# Minibinder mutants against a lipoyl-binding domain-containing protein

The target was a lipoyl-binding domain-containing protein from Bacteroidota.

Target sequence: MDKNDDKKIRFSSINIDGVKYKTLLTEKFKHRTPYVETNLNIMTAFIPGTIVDVYIKEGKKVKEGDTLLILEAMKMRNVIQAPYAGSIKKLYVQKGDLVSKNQALVEME

Starting binder sequence: SSYLIRELERLKDLVREALRGNKEYQRYVLEEASEIIRDLRASMSRYVLKDALGQMYILKNFLMDVSREVAQQTDKIIAIIKELIANN

Co-folded model of the target and the binder:
């Protein structure tokens, strides 16, 4: 016959790991909530910089890999390309604009 | 799968080497890659894979001119994610 106290002690020790799982679930829940409200067709700058050139206008049809604009960030010129074929729904920036981290640049449809 | 996460960790190693001379740019890129890894470690669901794919396309715009090796690794990871989405 096994004593209940031994099983309770062992389960209590295992429950220490449950604190870390609750923390991970909290981070996942926050991520899921913003996803429902996020438009996945919006391309953003995750690095602050300056718009050097823009090659698109709203309504333009593009193919995967087409150059949309050039962002200069931290001495790097970044060619922003279309991730798939589609149309430019909205253009949030123009040549010469300073952009912040996570600022919207282009919305595709 | 552990294969996708291993390839993302290899990308981070390649970025560290290629951007040794630009620590601020390196930091922004590594933070984004680490967020993708963290999400995928928590779940390989179709939702998380599709989100990771979108984030990888955004990240690619900032990596494709860093070096040939970084660009190739980035495209490899995108292809892996696409295959996982297609097979689930």
């Amino acid at each position: 016959m096994d004593k209940n106290d031994d099983k309770k002690i062992r389960f209590s020790s295992i429950n220490i790991d449950g604190v870390k799982y609750k923390t991970l679930l909290t981070e996942k829940f926050k991520h899921r909530t913003p996803y429902v409200e996020t438009n996945l067709n919006i391309m953003t700058a995750f690095i602050p910089g300056t718009i050097v050139d823009v090659y698109i206008k709203e309504g333009k049809k593009v193919k995967e890999g087409d150059t949309l604009l050039i962002l200069e960030a931290m001495k790097m010129r970044n060619v922003i390309q279309a991730p798939y074929a589609g149309s430019i729904k909205k253009l949030y920036v123009q040549k010469g604009d300073l952009v912040s981290k996570n600022q919207a640049l282009v919305e595709m449809e | 799968s552990s294969y996708l996460i291993r390839e993302l960790e290899r990308l981070k190693d390649l970025v560290r080497e290629a951007l040794r001379g630009n620590k601020e740019y390196q930091r922004y890129v590594l933070e984004e890659a680490s967020e993708i890894i963290r999400d995928l470690r928590a779940s390989m669901s179709r939702y998380v894979l599709k989100d990771a794919l979108g984030q990888m396309y955004i990240l690619k715009n900032f990596l494709m001119d860093v070096s040939r090796e970084v660009a190739q690794q980035t495209d490899k990871i995108i292809a892996i994610i696409k295959e996982l989405i297609a097979n689930n």

All structures were predicted, and all changes in binding were computed from those predictions rather than measured.

## Y25W and Y47V

In the starting binder, the first working design, Y25 on helix 2 lay against target I47, M74 and M76 and hydrogen-bonded to N78. Binder Y47 on helix 3 touched target Y35.

Y25W with Y47V versus the working design: a large predicted binding advantage to the working design. The mutant could not be placed reliably on the target. Tryptophan may have fitted the tyrosine's site poorly, or valine may have been too short to reach target Y35.

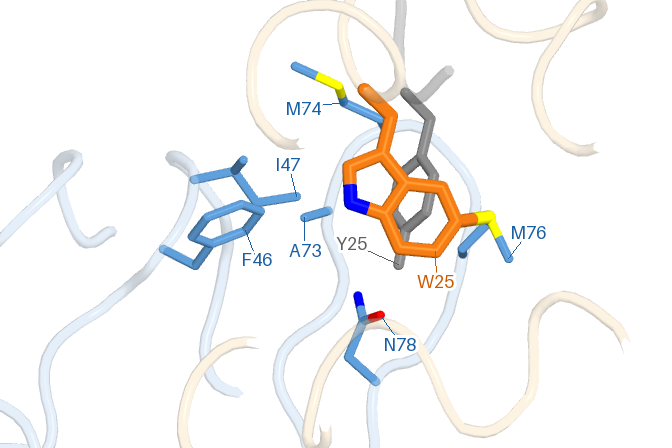
Y25W is shown near target I47, M74, M76 and N78, with the old side chain gray, the new one orange and target residues blue. The close-ups each come from a single predicted structure, whose polar contacts are dashed; only those that persist from model to model count as bonds in the text.

## N22V and N61D

Binder N22, in a loop, hydrogen-bonded to the backbone of target M74. Binder N61, on helix 3, touched target I80 and hydrogen-bonded to the Q81 backbone.

Computed against the working design, N22V with N61D was strongly negative for binding. No dependable arrangement emerged. Neither new side chain can normally donate a hydrogen bond, which may have mattered.

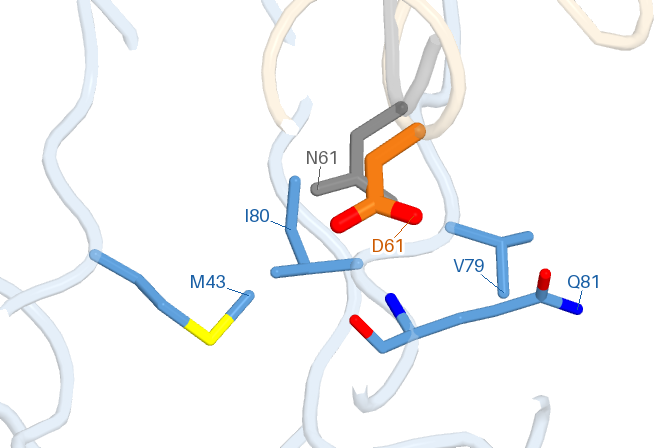
N61D is overlaid on the earlier pose, beside target V79, I80 and Q81.

## D39A and N61G

Binder D39 on helix 2 had no lasting target contact, while N61 met target I80 and Q81.

The D39A, N61G mutant was predicted to be sharply affinity-lowering. Its placement was uncertain, so contacts could not explain the loss or assign it to either mutation.

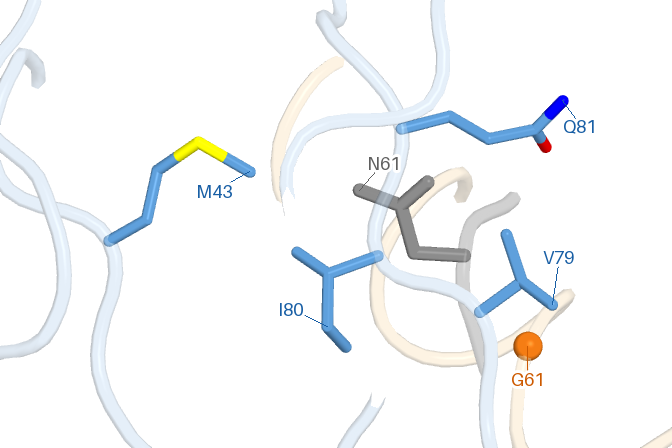
N61G is shown with target M43, V79, I80 and Q81.

## N22D and V66A

Both positions lay in binder loops, where N22 bonded to the backbone of target M74 and V66 grazed target M76.

Between N22D with V66A and the working design, modelled binding heavily favored the working design. The mutant found no clear position. As with valine, losing the amide's hydrogen-bond donor at position 22 was a plausible cause, though V66A may have contributed.

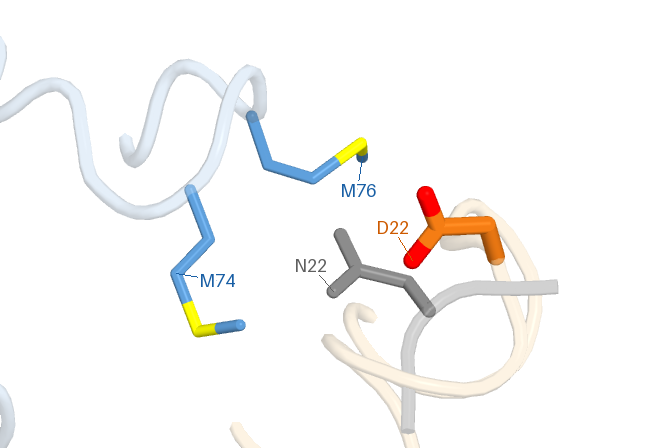
N22D is shown beside target M74 and M76.

## E31R and N61R

Binder E31 on helix 2 brushed target K101, and binder N61 sat against the target strand bearing I80 and Q81.

The computed outcome of E31R with N61R was strongly negative for binding relative to the working design. The new contacts were unresolved. One arginine may have repelled target K101, and the other may have crowded the strand.

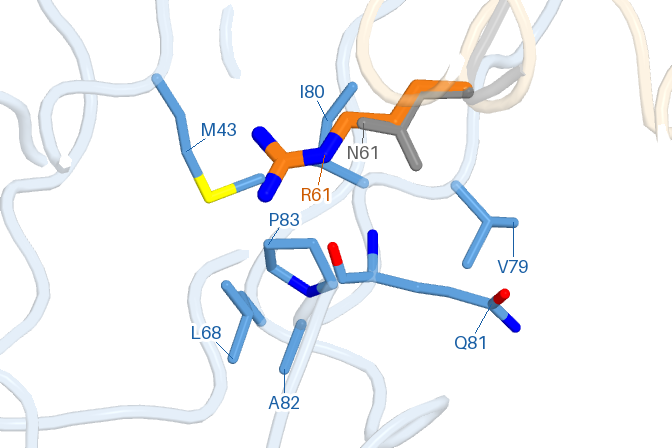
N61R is overlaid on the earlier pose, near target V79, I80, Q81 and P83.

## Y25F and S43E

Binder Y25 combined nonpolar contacts with a hydrogen bond to target N78. Binder S43, in a loop, made no consistent contact.

Y25F with S43E was classed as affinity-lowering in the prediction, and the working design stayed unchanged. No trustworthy complex was obtained. Phenylalanine keeps the ring but lacks the hydroxyl, suggesting a role for that group, although the added charge at position 43 could also have mattered.

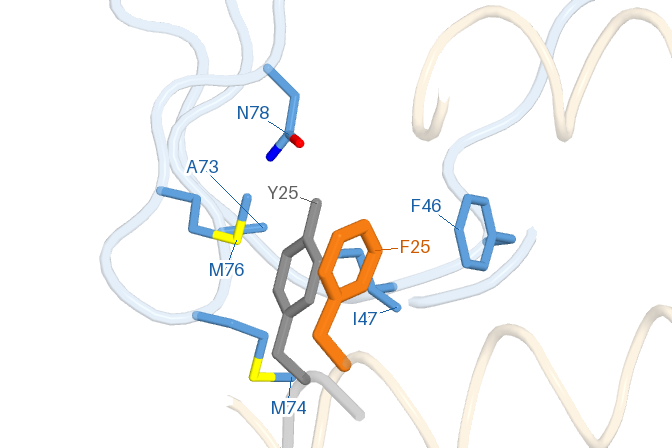
Y25F is shown among target I47, M74, M76 and N78.

## D39E and F62A

Binder D39 had no regular target partner, whereas F62 on helix 3 pressed against target F46, I47, L71, N78 and I80.

D39E with F62A versus the working design: predicted binding advantage to the mutant, which became the working design. Binder E39 still lacked a partner, and A62 retained only target F46. The binder shifted, bringing its N61 against target V79 with a hydrogen bond between their backbones. Removing the bulky ring may have allowed a better seating, though that effect was not separated from D39E.

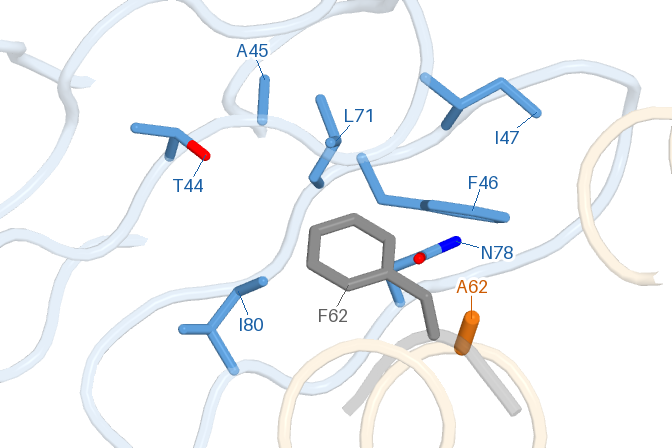
F62A is shown with target F46, I47, L71, N78 and I80.

## Y25F and V48I

In the new working design, Y25 touched target I47, M74 and M76 and still hydrogen-bonded to N78. Binder V48 on helix 3 had no stable contact.

Computed against this design, Y25F with V48I was strongly negative for binding. The mutant's position was undetermined. A repeated loss with a different companion mutation strengthened the inference that the tyrosine hydroxyl was useful.

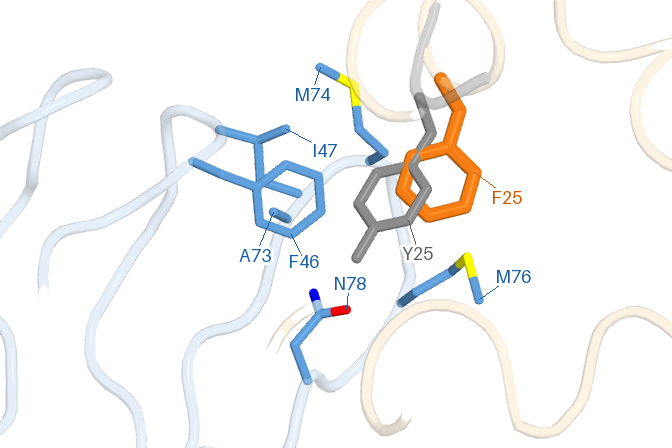
Y25F is shown near target I47, A73, M74, M76 and N78.

## Y25L and D65G

Binder Y25 occupied the patch around target M74 and M76, while loop residue D65 lightly touched target R77.

The Y25L, D65G mutant was predicted to be strongly affinity-lowering. It gave no reliable binding geometry. Leucine is hydrophobic but probably could not replace a flat ring with a polar tip, and glycine may have loosened the loop.

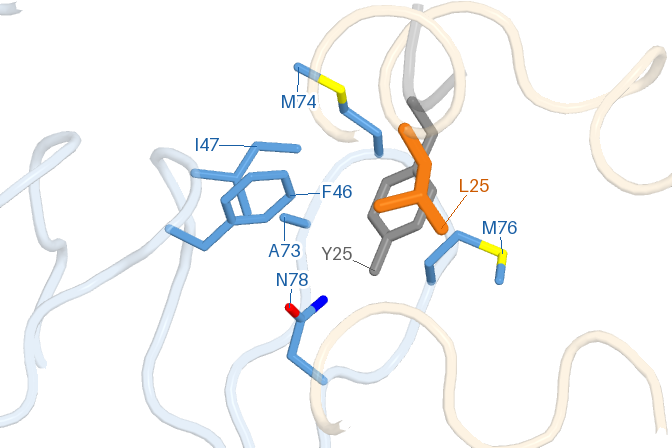
Y25L is overlaid on the earlier pose, among target I47, M74, M76 and N78.

## Y25L and N61D

Binder Y25 hydrogen-bonded to target N78, and binder N61 rested on target V79, linked backbone to backbone.

Y25L with N61D versus the working design: a wide advantage in computed binding to the working design. Contacts could not be assigned. Besides the loss of the ring, a negative charge close to the target's backbone carbonyls may have been costly.

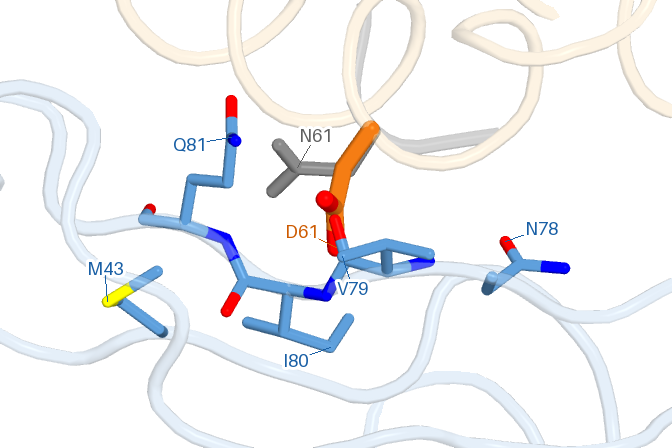
N61D is overlaid on the earlier pose, beside target N78, V79, I80 and Q81.

## M64S and K82N

Binder M64, in a loop, lay on target V79 and Q81. Binder K82 on helix 4 formed a salt bridge with target E64.

The computed effect of M64S with K82N on the working design's binding was negative. The modelled complex was doubtful. Serine offers little nonpolar surface and asparagine has no charge, so either lost interaction could have been responsible.

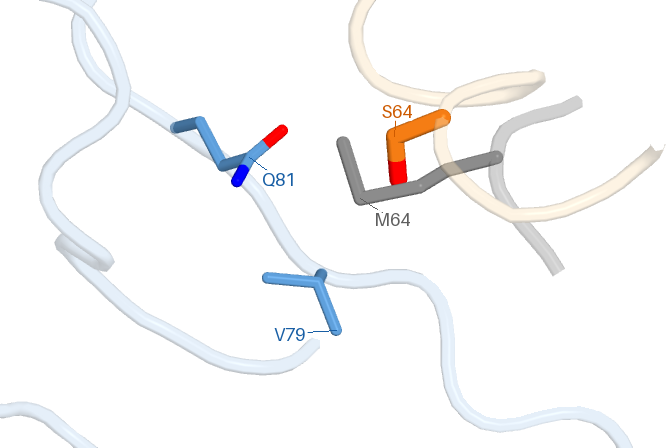
M64S is shown with target V79 and Q81.

## Y57W and N61G

On binder helix 3, Y57 hydrogen-bonded to target E64 and touched P83. A turn further along, binder N61 met target V79.

Y57W with N61G was predicted to be strongly affinity-enhancing, and both mutations entered the working design. The binder shifted, with W57 spreading over target E64, G65, Q81 and P83. Binder G61 kept the backbone bond to target V79, and binder D65 gained a salt bridge to target R77.

The broader ring probably covered this surface better, while the backbone bond needed no side chain. N61G had fared badly with D39A in the starting binder, so its value may have depended on the surrounding mutations.

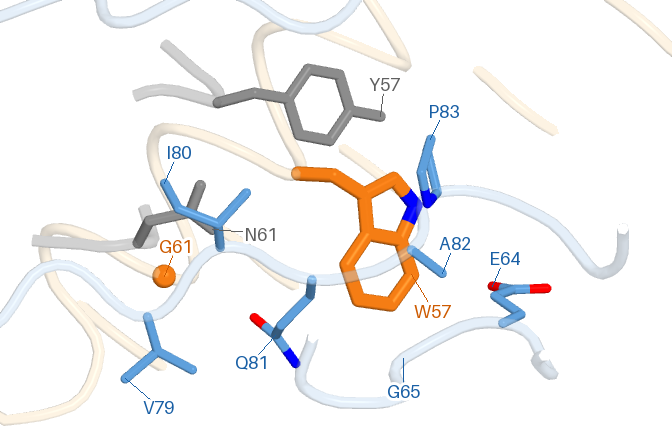
Y57W and N61G are shown with target E64, G65, V79, Q81 and P83.

## W57Y and K60L

Binder W57 covered target E64, G65, Q81 and P83, while K60 on the same helix only skimmed target Q81.

Between W57Y with K60L and the working design, predicted binding greatly favored the working design. The mutant had no well-defined placement. This supported a role for tryptophan's larger ring system, although K60L prevented a clean test.

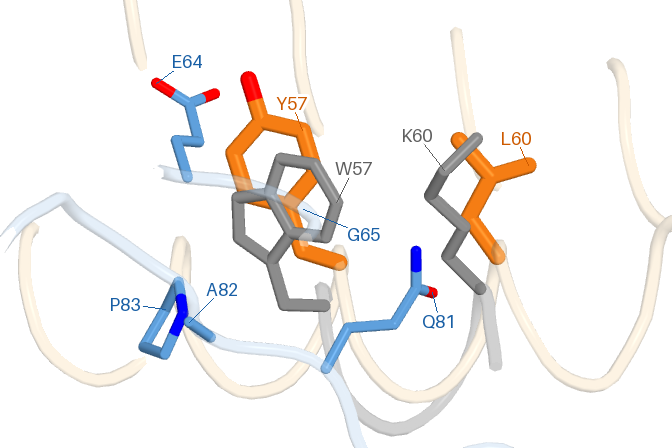
W57Y and K60L are overlaid on the earlier pose, near target E64, G65, Q81 and P83.

## A62Q and M64N

Binder A62 touched target F46, and binder M64 touched target V79.

Computed against the working design, A62Q with M64N was strongly negative for binding. Binder Q62 reached target F46 and N78, with a backbone hydrogen bond to the latter, and binder N64 stayed on target V79. As the binder moved, its Y47 gained target P34 but its V29 lost target F46. Polar amides probably suited these nonpolar partners poorly, and the longer residue at 62 may have disturbed the seating.

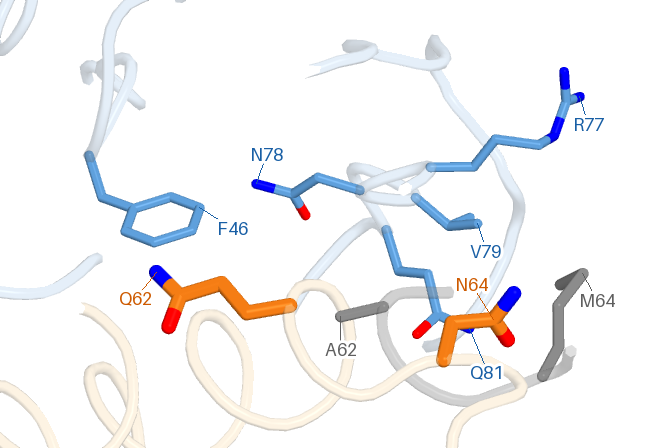
A62Q and M64N are shown with target F46, N78 and V79.

## Y25S and E35D

Binder Y25 now nestled against target I47, A73, M74 and M76. Binder E35, also on helix 2, had no persistent contact.

The Y25S, E35D mutant was modelled as severely affinity-lowering. Binder S25 hydrogen-bonded to the target M74 backbone and touched M76, but the binder shifted and its E32 left target F46. The new bond apparently did not repay the loss of aromatic surface.

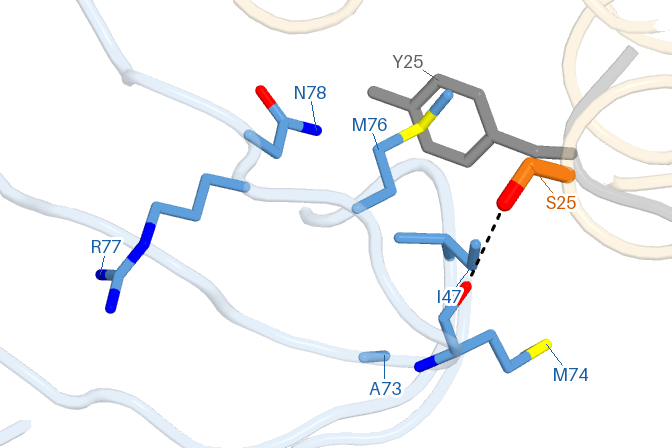
Y25S is shown among target I47, A73, M74 and M76.

## E35I and R38F

Neither E35 nor R38, both on binder helix 2, engaged the target consistently.

E35I with R38F versus the working design: a large expected binding advantage to the working design. No reliable complex emerged, and contacts did not explain the result. Replacing charged residues with hydrophobic ones may have disturbed the binder itself.

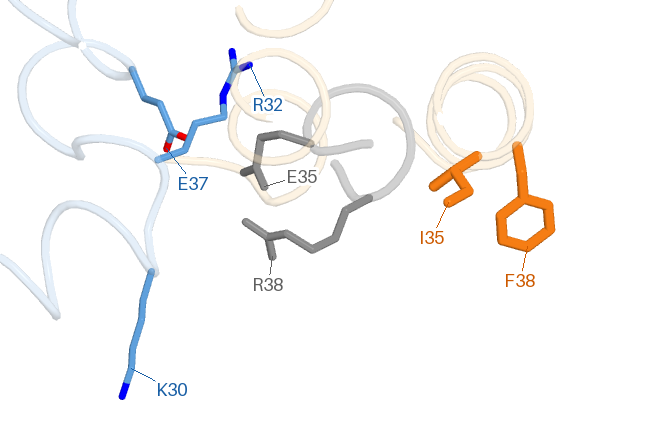
E35I and R38F are overlaid on the earlier pose, with target K30, R32 and E37.

## L53Y and Q55R

Binder L53 and Q55 sat on helix 3, both without sustained target contact.

The computed outcome of L53Y with Q55R was positive for binding, and this mutant became the working design. Binder Y53 reached target P83, binder I58 gained target M43, and R55 found no steady partner. Aromatic rings stack well on proline, so the tyrosine plausibly extended the interface, though R55 could have helped indirectly.

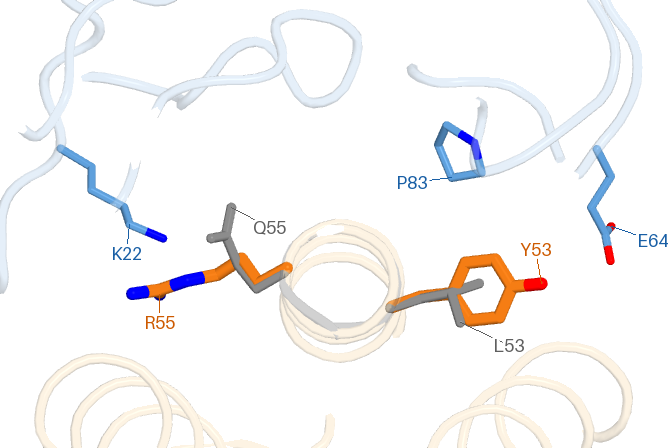
L53Y and Q55R are shown near target K22, E64 and P83, with the old binder overlaid on the new pose.

## A62I and I85V

Binder A62 rested on target F46, while I85 on binder helix 4 had no regular contact.

A62I with I85V was predicted to be affinity-lowering and was not kept. The binder shifted, and I62 met target M76 and N78 instead of F46. Binder V85 remained without a partner. Like phenylalanine and glutamine, isoleucine may have been too large here, though I85V was not tested separately.

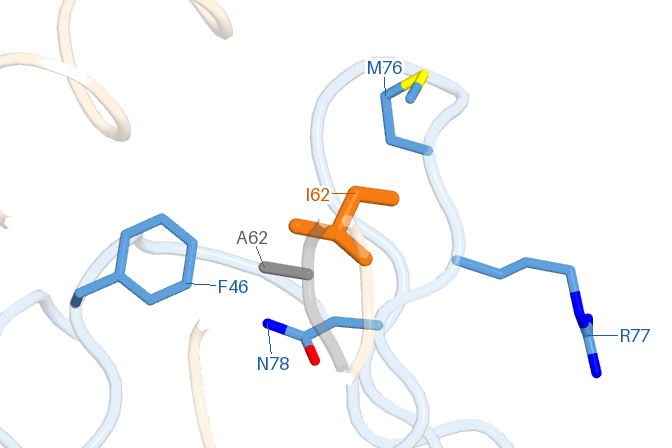
A62I is shown with target F46, M76, R77 and N78.

## The final design and what the target favored

The best design carried D39E, L53Y, Q55R, Y57W, N61G and F62A. Its predicted binding was far better than that of the starting binder, and its interface was modelled with confidence.

Final sequence: SSYLIRELERLKDLVREALRGNKEYQRYVLEEASEIIRELRASMSRYVLKDAYGRMWILKGALMDVSREVAQQTDKIIAIIKELIANN

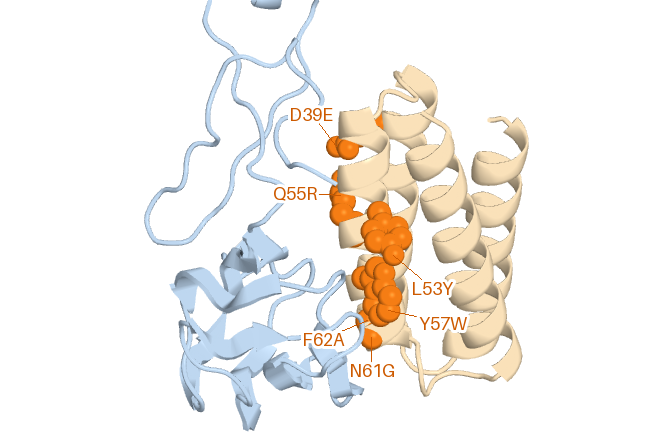
The final complex is shown with the target pale blue, the binder pale orange and side chains that differ from the start as orange spheres.

Because mutations came in pairs, preferences at single positions remained inferences. The predictions favored tyrosine at binder position 25, against target I47, M74, M76 and N78, with binder N22 bonding to the M74 backbone nearby. Binder Y28, V29, E32, I58, L59 and A62 surrounded target F46.

Along helix 3, they favored large aromatics, Y53 and W57, over target P83, combined with small residues, G61 and A62, where the binder approached target V79 and F46. They also favored keeping nonpolar M64 on target V79 and positive K82 beside target E64.

The changes to avoid, by these predictions, were replacing binder Y25 or N22, placing charge at 61 or bulk at 62, making 64 small and polar, and making 35 and 38 hydrophobic together.